A tryptophan sits on a helix of this target, a superfamily II DNA helicase from Mycobacteriales (possibly just one domain of it). Its broad indole ring offers both a hydrophobic face and a hydrogen-bond donor.

Target sequence: MAEVFVIDRILTKPGQTRRFVDRYLAEYAPGARERGMTLQNVLVSPPIWFDDQSNTVTITWSLPSPLAWWQMTWQGRPDATVGQWWSAIDELVVERTRSVAAAAHDVDALCGEATDV

Starting antibody Fv: VH: EVQLVESGGGLVQPGGSLRLSCAASGFTISDKIIHWVRQAPGKGLEWVAKIEVAKNEKYYADSVKGRFTISADTSKNTAYLQMNSLRAEDTAVYYCSRMRVTLLGLYFAYWGQGTLVTVSS VL: DIQMTQSPSSLSASVGDRVTITCRASQDIDNELAWYQQKPGKAPKLLIYSASRLQSGVPSRFSGSRSGTDFTLTISSLQPEDFATYYCQQYYNYPPFTFGQGTKVEIK

Structure prediction before any mutation:
């Protein structure tokens, strides 16, 4: 089973990066773990808590399989509190994206091979 | 070869009960997900229930909650659908089915031949 | 639950015709829709998943597309073996998966 990664990229508002990271880990991450995601990294770039500038925060989660990704997704989509949390945290955020990724060597398997579940 | 074989369908009166079986071969159900999907005569498909066998987690369509129970017996490699308090609208061909998954999508890839349940006075 | 509304309920067509079947979702479902073909007395067979991706072994005359919450299955040149009932199915929210009511394609 090929791992699947979920990557959040957050451009924070000036001076808000530490507050964003603290709230993400305290408030969002527990639910994300309950939906089956494993936290891999939380990276701040540049590695300085600016008082008056923005940072990019990159958070990487993993899931053990495509099925785990679907199961996580189906738990989160109907949960209004997940969407509400993102709407609230946007007061600290300039822009954010979420992407789905795999190791390059797994891409052929993930795209070309269905798994019986 | 992956196969699913349904059995146990028949004629039953309203309010009656019936147990359907889904015998699996070519794979072991112990860590798999088995679905039931039904089709009323001349009508479309309706998802009914699933069991995630390893966790013994069960999910039902609203139309059958409280009346139907899905289960699995790993020693017999068989899933079951216990149908109680049957109604005329439960009349259908019942399929057990198994999905395939990719990161791009998932779908019902394996189906049995179906077993007919007729609920009639 | 997400409702899937198919149209038309049935259609009559001749061999060689271009056939278009539509499925509308009651909310945004991204591309998370499959199309199945079912012949009388048989279990459904997957044609298309992810709205537009053709399953292995399915003839290239079948195609799928999406515009917002409207999804279209197209058969570019209908063949005798294509007379069947077609169903869309969303897998955006689960449980339950929901299917369209079906579109029966009959010989004219």
């Amino acid at each position: 089973m090929a791992e699947v990664f979920v990557i959040d990229r957050i451009l924070t508002k000036p001076g808000q990066t530490r507050r964003f990271v603290d709230r993400y880990l305290a408030e969002y991450a527990p639910g994300a773990r309950e939906r089956g995601m494993t936290l891999q990294n939380v990276l701040v770039s540049p590695p300085i808590w600016f008082d008056d500038q923005s940072n990019t925060v990159t958070i990487t989660w993993s899931l053990p399989s495509p099925l785990a990704w679907w199961q996580m997704t189906w738990q989160g989509r109907p949960d209004a509190t997940v969407g509400q949390w993102w709407s609230a945290i946007d007061e600290l955020v300039v822009e954010r994206t979420r992407s789905v990724a795999a190791a390059a060597h797994d891409v052929d398997a993930l795209c070309g091979e269905a798994t019986d579940v | 070869e992956v196969q699913l074989v349904e059995s146990g369908g028949g004629l039953v009166q309203p309010g009656g009960s019936l147990r359907l079986s889904c015998a699996a071969s070519g794979f072991t159900i112990s860590d798999k997900i088995i679905h039931w999907v039904r089709q009323a005569p001349g009508k479309g498909l309706e998802w009914v229930a699933k069991i995630e066998v390893a966790k013994n987690e069960k999910y039902y369509a609203d139309s059958v909650k409280g009346r139907f129970t899905i289960s699995a017996d790993t020693s017999k490699n068989t899933a079951y659908l216990q149908m109680n308090s049957l109604r005329a609208e439960d009349t259908a061909v019942y399929y057990c089915s198994r999905m395939r998954v990719t990161l791009l999508g998932l779908y019902f890839a394996y189906w049995g031949q179906g077993t007919l349940v007729t609920v009639s006075s | 639950d997400i409702q899937m509304t198919q149209s038309p309920s049935s259609l009559s067509a001749s061999v060689g015709d271009r056939v278009t079947i539509t499925c509308r979702a009651s909310q945004d479902i991204d591309n998370e829709l499959a199309w199945y073909q079912q012949k009388p007395g048989k279990a459904p067979k997957l044609l298309i998943y992810s709205a537009s991706r053709l399953q292995s072994g399915v003839p290239s005359r079948f195609s799928g597309s999406r515009s917002g919450t409207d999804f279209t299955l197209t058969i570019s040149s209908l063949q005798p073996e294509d007379f069947a009932t077609y169903y869309c199915q969303q897998y955006y929210n689960y449980p339950p998966f929901t299917f369209g009511q079906g579109t029966k394609v009959e010989i004219k």

That residue, Trp70, lay beside Trp74 and Arg77, near a tail ending in Asp116 and Val117. Antibody residues carry H: or L: for the heavy or light chain, numbered sequentially along each; target residues have no prefix. All structures, and all verdicts on whether binding rose, fell or held, were computed rather than measured. Each step was compared with the reference, the best design up to then.

## Step 1: Three loops at once

I'd call H:Val101Leu/L:Glu32Tyr/L:Tyr92Thr a heavy loser for predicted binding. In CDR-H3, H:Val101 had nestled among Pro66, Leu67, Trp70 and the tail, while both light-chain residues had engaged Arg77. The variant could not be placed reliably, so its contacts offered no explanation.

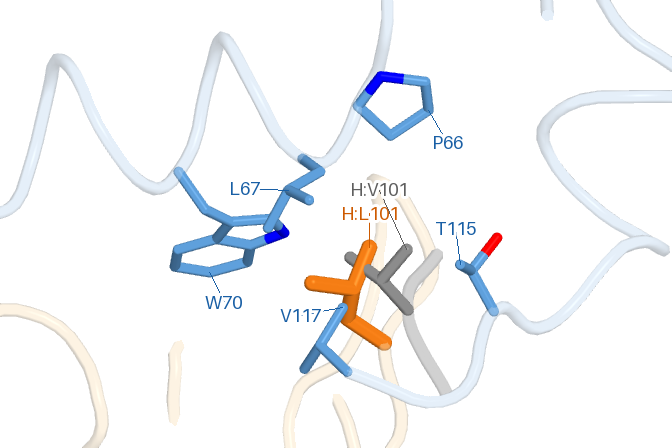
H:Val101Leu near Pro66, Leu67 and Trp70, with the old side chain gray, the new one orange and target residues blue. Dashes in these pictures mark polar contacts in a single prediction; the discussion ignores those that don't recur across predictions.

## Step 2: CDR-L3

In the mutant L:Tyr91Val/L:Tyr92Trp/L:Asn93Tyr, predicted binding diminished. L:Val91 and L:Trp92 kept their predecessors' backbone hydrogen bonds and contacts around Trp70, Trp74 and Arg77, and L:Tyr93 settled against Pro78. Nothing obvious was lost, leaving the decline unexplained.

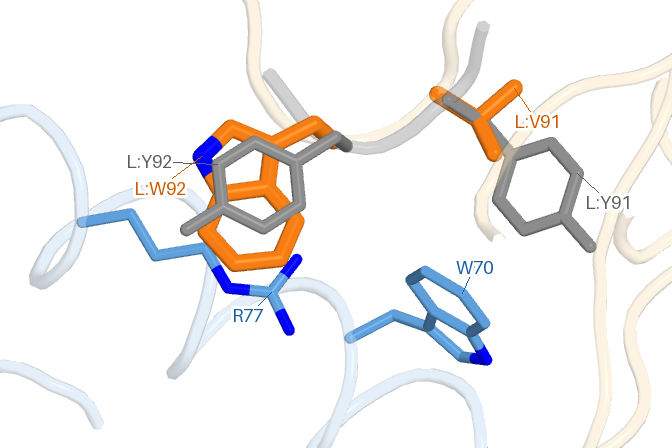
L:Tyr92Trp and L:Tyr91Val beside Trp70 and Arg77.

## Step 3: Two CDR-H3 leucines

In the H:Leu103Trp/H:Leu106Lys variant, modelled recognition was far poorer. H:Leu103 had occupied a hydrophobic pocket of Val4, Pro66, Trp69 and Val100; tryptophan stayed there and also reached Leu110. H:Lys106 touched Trp70 but lost Trp74, and L:Tyr91's hydrogen bond to Trp74 disappeared. A charge beside the indoles may have been costly, as may the extra bulk in the pocket.

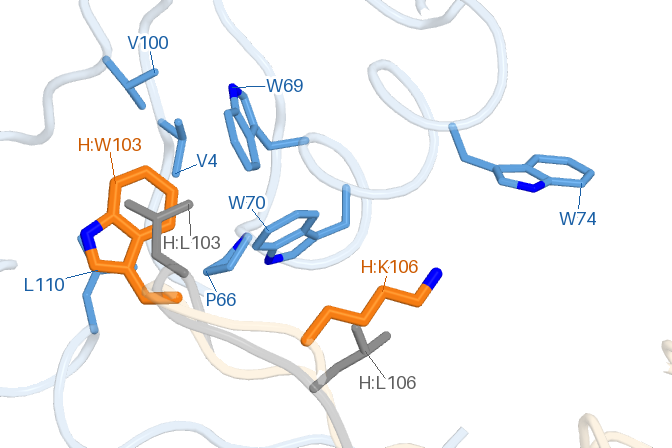
H:Leu103Trp and H:Leu106Lys among Pro66, Trp69, Trp70 and Trp74.

## Step 4: Along CDR-H3

With H:Arg100Asn/H:Leu103Thr/H:Leu106Phe made, the antibody was expected to bind worse. H:Asn100 gave up the salt bridge to Asp116, although H:Arg98 formed one instead. The small, polar H:Thr103 lost Trp69 and Val100. H:Phe106 added Leu67 and Val117, apparently without compensating.

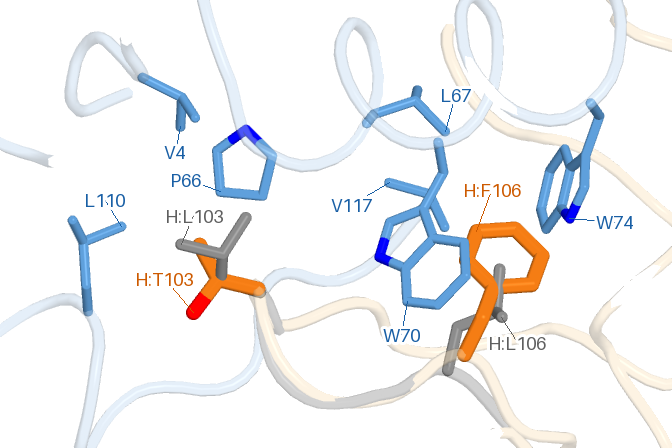
H:Leu103Thr and H:Leu106Phe with Val4, Pro66, Trp70 and Trp74.

## Step 5: Near the tail and Arg77

Carrying H:Arg98Thr/H:Val101Leu/L:Glu32Tyr, the modelled complex appeared less stable than the reference. H:Arg98 had rested against Asp116 and Val117, whereas threonine only grazed Val117. H:Leu101 kept its backbone bond to Thr115. In CDR-L1, L:Tyr32 lay against Trp70 and Arg77 but could not replace glutamate's salt bridge, one plausible cost.

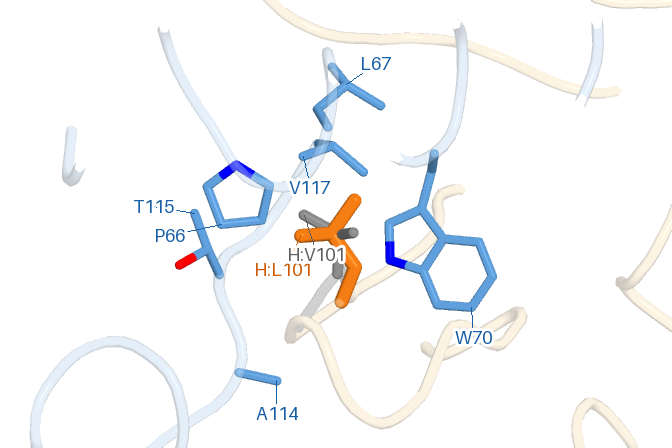
H:Val101Leu among Pro66, Leu67, Trp70, Thr115 and Val117.

## Step 6: Two phenylalanines

With H:Leu104Phe/H:Tyr110Phe, the antibody was predicted to hold the target about as firmly. H:Leu104 had merely brushed Trp70, and the new ring reached Cys111. H:Phe110 stayed against Asp116 but lacked the hydroxyl to hydrogen-bond with it. The gain and loss may have cancelled, or both been minor.

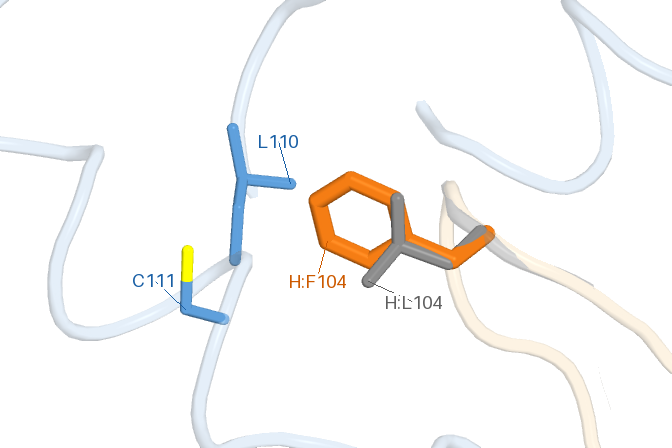
H:Leu104Phe beside Leu110 and Cys111.

## Step 7: The CDR-H3 tip

I'd call H:Thr102Ile/H:Leu104Phe/H:Leu106Val neutral for predicted binding. H:Ile102 preserved the backbone bond to Trp70 and the contact with Ala114, and the smaller H:Val106 still met Trp70 and Trp74. This time H:Phe104 only skimmed Trp70. Val117 traded a hydrogen bond with H:Ile33 for one with H:Arg98.

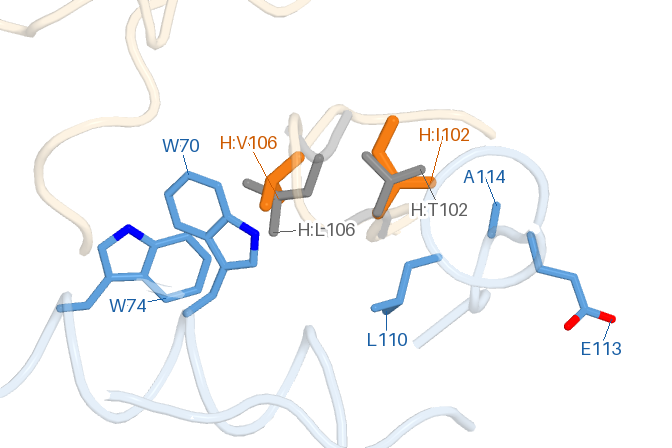
H:Thr102Ile and H:Leu106Val near Trp70, Trp74 and Ala114.

## Step 8: Basic light-chain residues

In the mutant H:Gly105Gln/L:Glu32Lys/L:Tyr94Arg, computed binding fell sharply. L:Lys32 put a positive charge beside Arg77, likely turning attraction into repulsion. L:Arg94 leaned on Trp74 as tyrosine had, and H:Gln105, like glycine, stayed peripheral. The results so far still left the starting design as the reference.

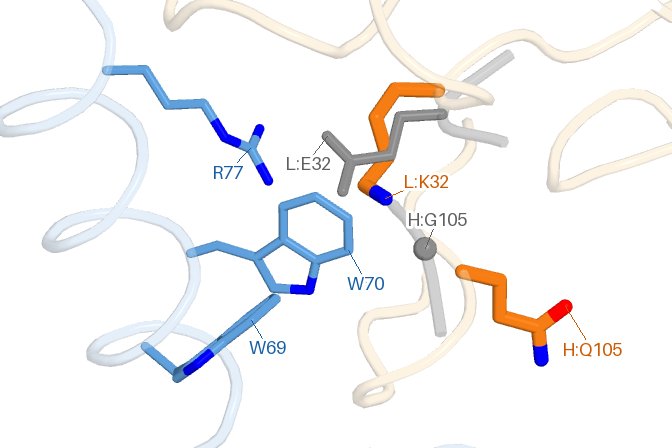
L:Glu32Lys and H:Gly105Gln near Trp69, Trp70 and Arg77.

## Step 9: Two glutamates and a tyrosine

In the H:Glu52Asn/L:Glu32Ile/L:Tyr94Ile variant, predicted recognition was poorer. The isoleucines maintained contact with Trp70 and Trp74, and the CDR-H2 substitution removed only a faint touch on Gln71. The clearest loss was again the Arg77 salt bridge, suggesting that hydrophobic contact alone was insufficient at L:32.

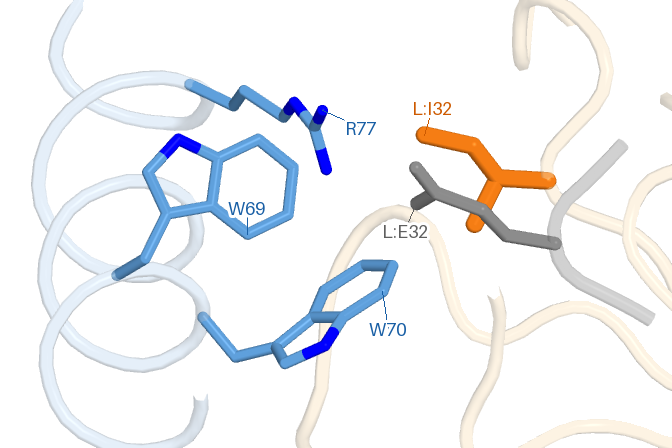
L:Glu32Ile with Trp69, Trp70 and Arg77.

## Step 10: CDR-H3 with CDR-L1

With H:Leu104Phe/H:Leu106Val/L:Glu32Asp made, the antibody was expected to bind better, and this became the reference. The shorter L:Asp32 retained both Trp70 and the Arg77 salt bridge, H:Phe104 reached Cys111, and H:Val106 kept both indoles. Step 7 had included the same heavy-chain pair without benefit, hinting that aspartate helped here or that H:Ile102 had hindered there.

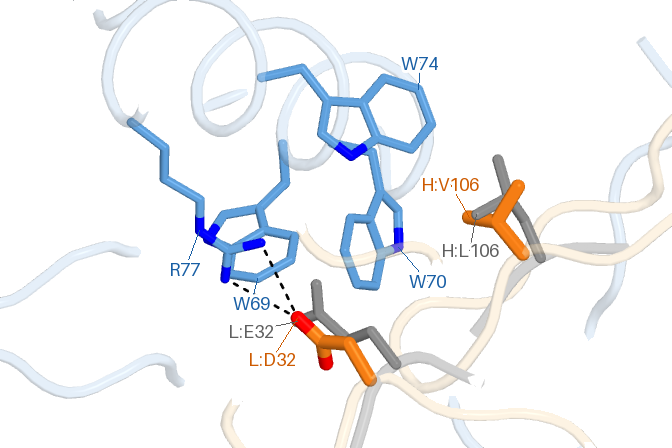
L:Glu32Asp and H:Leu106Val beside Trp70, Trp74 and Arg77.

## Step 11: Arginines in CDR-H3

Carrying H:Leu103Arg/H:Val106Leu/H:Tyr110Arg, the modelled complex appeared far less stable than the reference. H:Arg110 replaced a hydrogen bond to Asp116 with a salt bridge, and H:Leu106 matched valine's contacts. H:Arg103, however, made only glancing contact with the pocket leucine had filled, probably because burying a charge there was unfavorable.

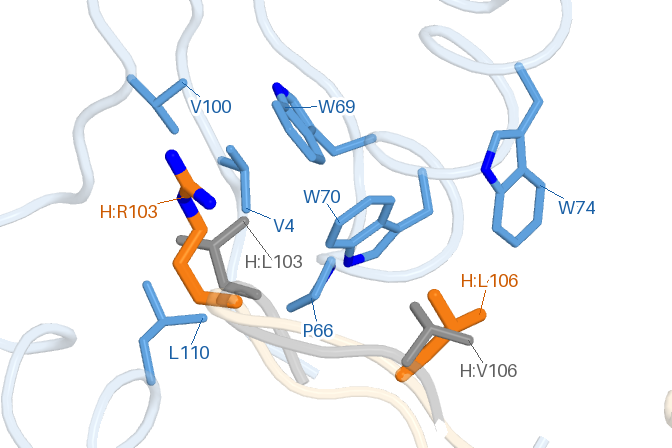
H:Leu103Arg and H:Val106Leu among Val4, Pro66, Trp69, Trp70 and Trp74.

## Step 12: Polar substitutions

With H:Thr102Arg/H:Tyr110Asn/L:Tyr91Gln, the antibody was predicted to hold the target much less firmly. H:Arg102 kept threonine's contacts, but H:Asn110 let go of Asp116 and L:Gln91 lost Trp70. H:Arg98 exchanged its hydrogen bonds to the tail's backbone for a salt bridge, and H:Phe104 left Cys111. Removing two aromatic rings may have loosened the fit.

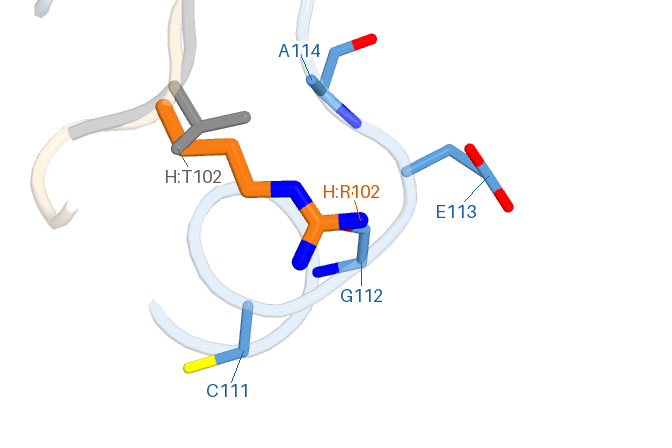
H:Thr102Arg beside Cys111, Glu113 and Ala114.

## Step 13: The pocket and the loop base

I'd call H:Arg98Asn/H:Leu103Val/H:Tyr110Arg neutral for predicted binding. H:Asn98 still bonded to Val117's backbone but lost Asp116, which H:Arg110 salt-bridged. H:Val103 touched Pro66 and Leu110, giving up the rest of the pocket. Since H:Arg110 was tolerated here, suspicion for step 11 fell more heavily on H:Arg103.

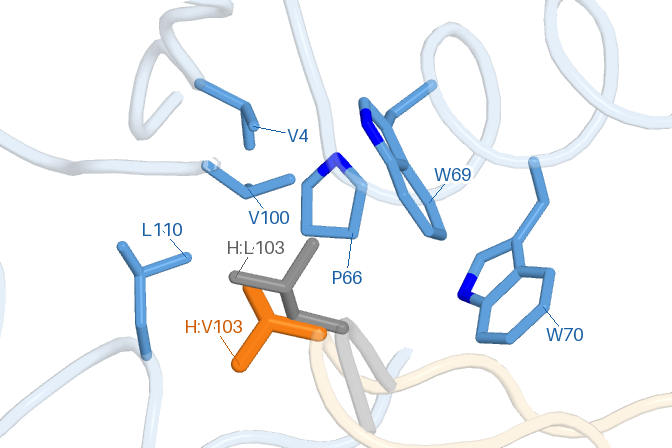
H:Leu103Val among Val4, Pro66, Trp69, Val100 and Leu110.

## Step 14: Hydrophobic exchanges

In the mutant H:Leu103Ile/H:Phe104Trp/L:Phe97Leu, predicted binding was enhanced, making it the new reference. H:Ile103 traded Val100 for Leu110 while keeping Val4, Pro66 and Trp69. H:Trp104 stayed on Cys111, and L:Leu97 relinquished Trp74. A closer heavy-chain fit may have outweighed that loss, though no substitution was tested alone.

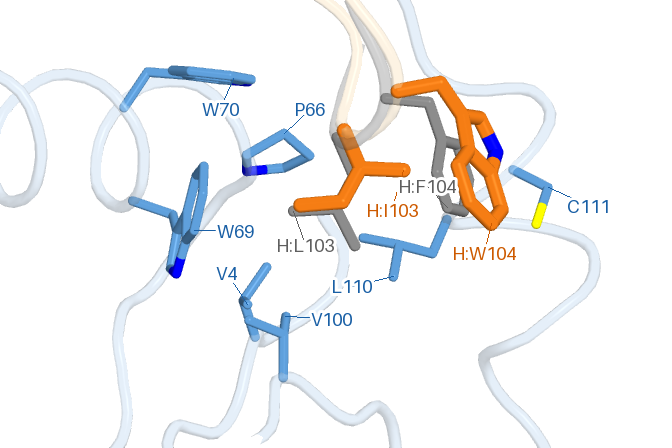
H:Leu103Ile and H:Phe104Trp with Val4, Pro66, Trp69, Leu110 and Cys111.

## Step 15: A methionine and a tryptophan

In the H:Met99Gln/H:Trp104Leu variant, modelled recognition was poorer. H:Met99 had held Val117 through both packing and a backbone hydrogen bond; glutamine did neither, and H:Leu104 fell short of Cys111. The antibody shifted, and CDR-H1 also lost contact with Val117, suggesting a weakened grip on the tail.

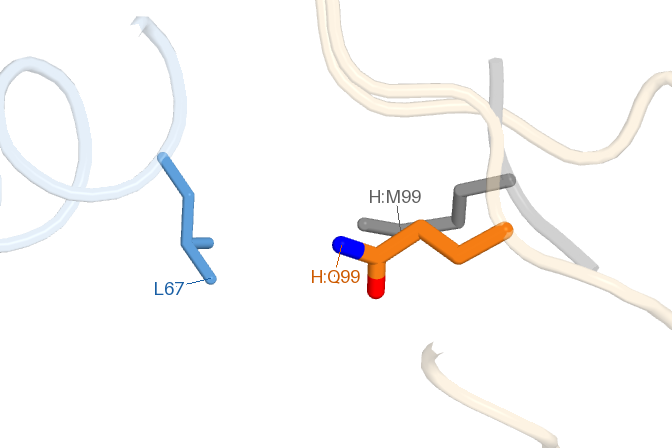
H:Met99Gln near Leu67, with the old binder laid onto the new pose.

## Step 16: Positions 101 and 103

With H:Val101Ile/H:Ile103Phe made, the antibody was expected to bind better, and both substitutions were kept. H:Ile101 added Trp74 to valine's contacts. H:Phe103 regained Val100, retained the rest of the pocket and formed a backbone hydrogen bond to Trp70. Both plausibly filled hydrophobic space more completely.

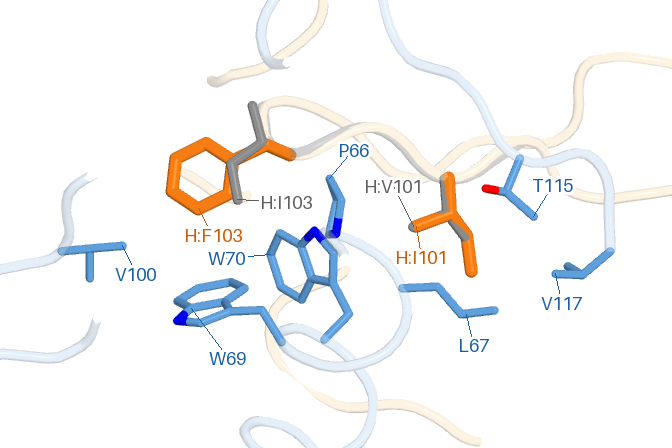
H:Val101Ile and H:Ile103Phe among Pro66, Leu67, Trp69, Trp70 and Val100.

## What the target wants

Step 16 gave the best design, predicted to bind far better than the start, with a confidently modelled interface. It carried H:Val101Ile/H:Leu103Phe/H:Leu104Trp/H:Leu106Val/L:Glu32Asp/L:Phe97Leu.

Final sequence: VH: EVQLVESGGGLVQPGGSLRLSCAASGFTISDKIIHWVRQAPGKGLEWVAKIEVAKNEKYYADSVKGRFTISADTSKNTAYLQMNSLRAEDTAVYYCSRMRITFWGVYFAYWGQGTLVTVSS VL: DIQMTQSPSSLSASVGDRVTITCRASQDIDNDLAWYQQKPGKAPKLLIYSASRLQSGVPSRFSGSRSGTDFTLTISSLQPEDFATYYCQQYYNYPPLTFGQGTKVEIK

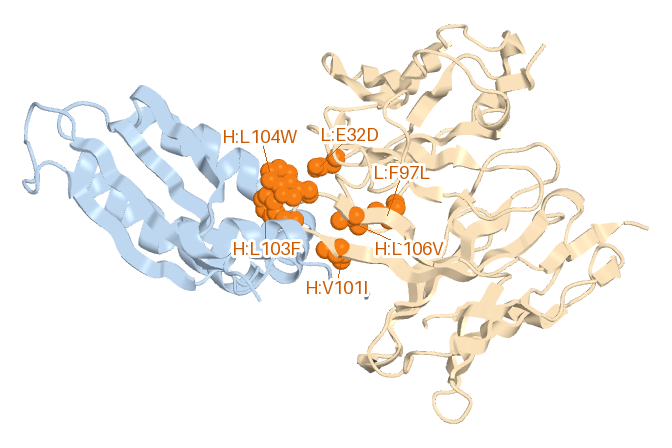
The final complex, with the target pale blue, the binder pale orange and side chains that differ from the start as orange spheres.

The predictions favored a hydrophobic CDR-H3: phenylalanine at H:103 for the pocket around Pro66 and Trp69, with isoleucine at H:101 and valine at H:106 against Trp70 and Trp74. An aromatic at H:104 accompanied every gain, although its Cys111 contact was not evident in the final model.

They also favored an acid at L:32 facing Arg77, and keeping L:Tyr91, L:Tyr92 and L:Tyr94 along the tryptophan-bearing helix. At the tail, H:Met99 and H:Ile101 supplied backbone hydrogen bonds, while H:Arg98, H:Arg100 and H:Tyr110 surrounded Asp116.

Because substitutions always came in groups, the warnings are inferences. The predictions argued against polar, charged or tryptophan side chains at H:103, lysine at H:106, leucine at H:101, glutamine at H:99, and above all giving up the negative charge beside Arg77.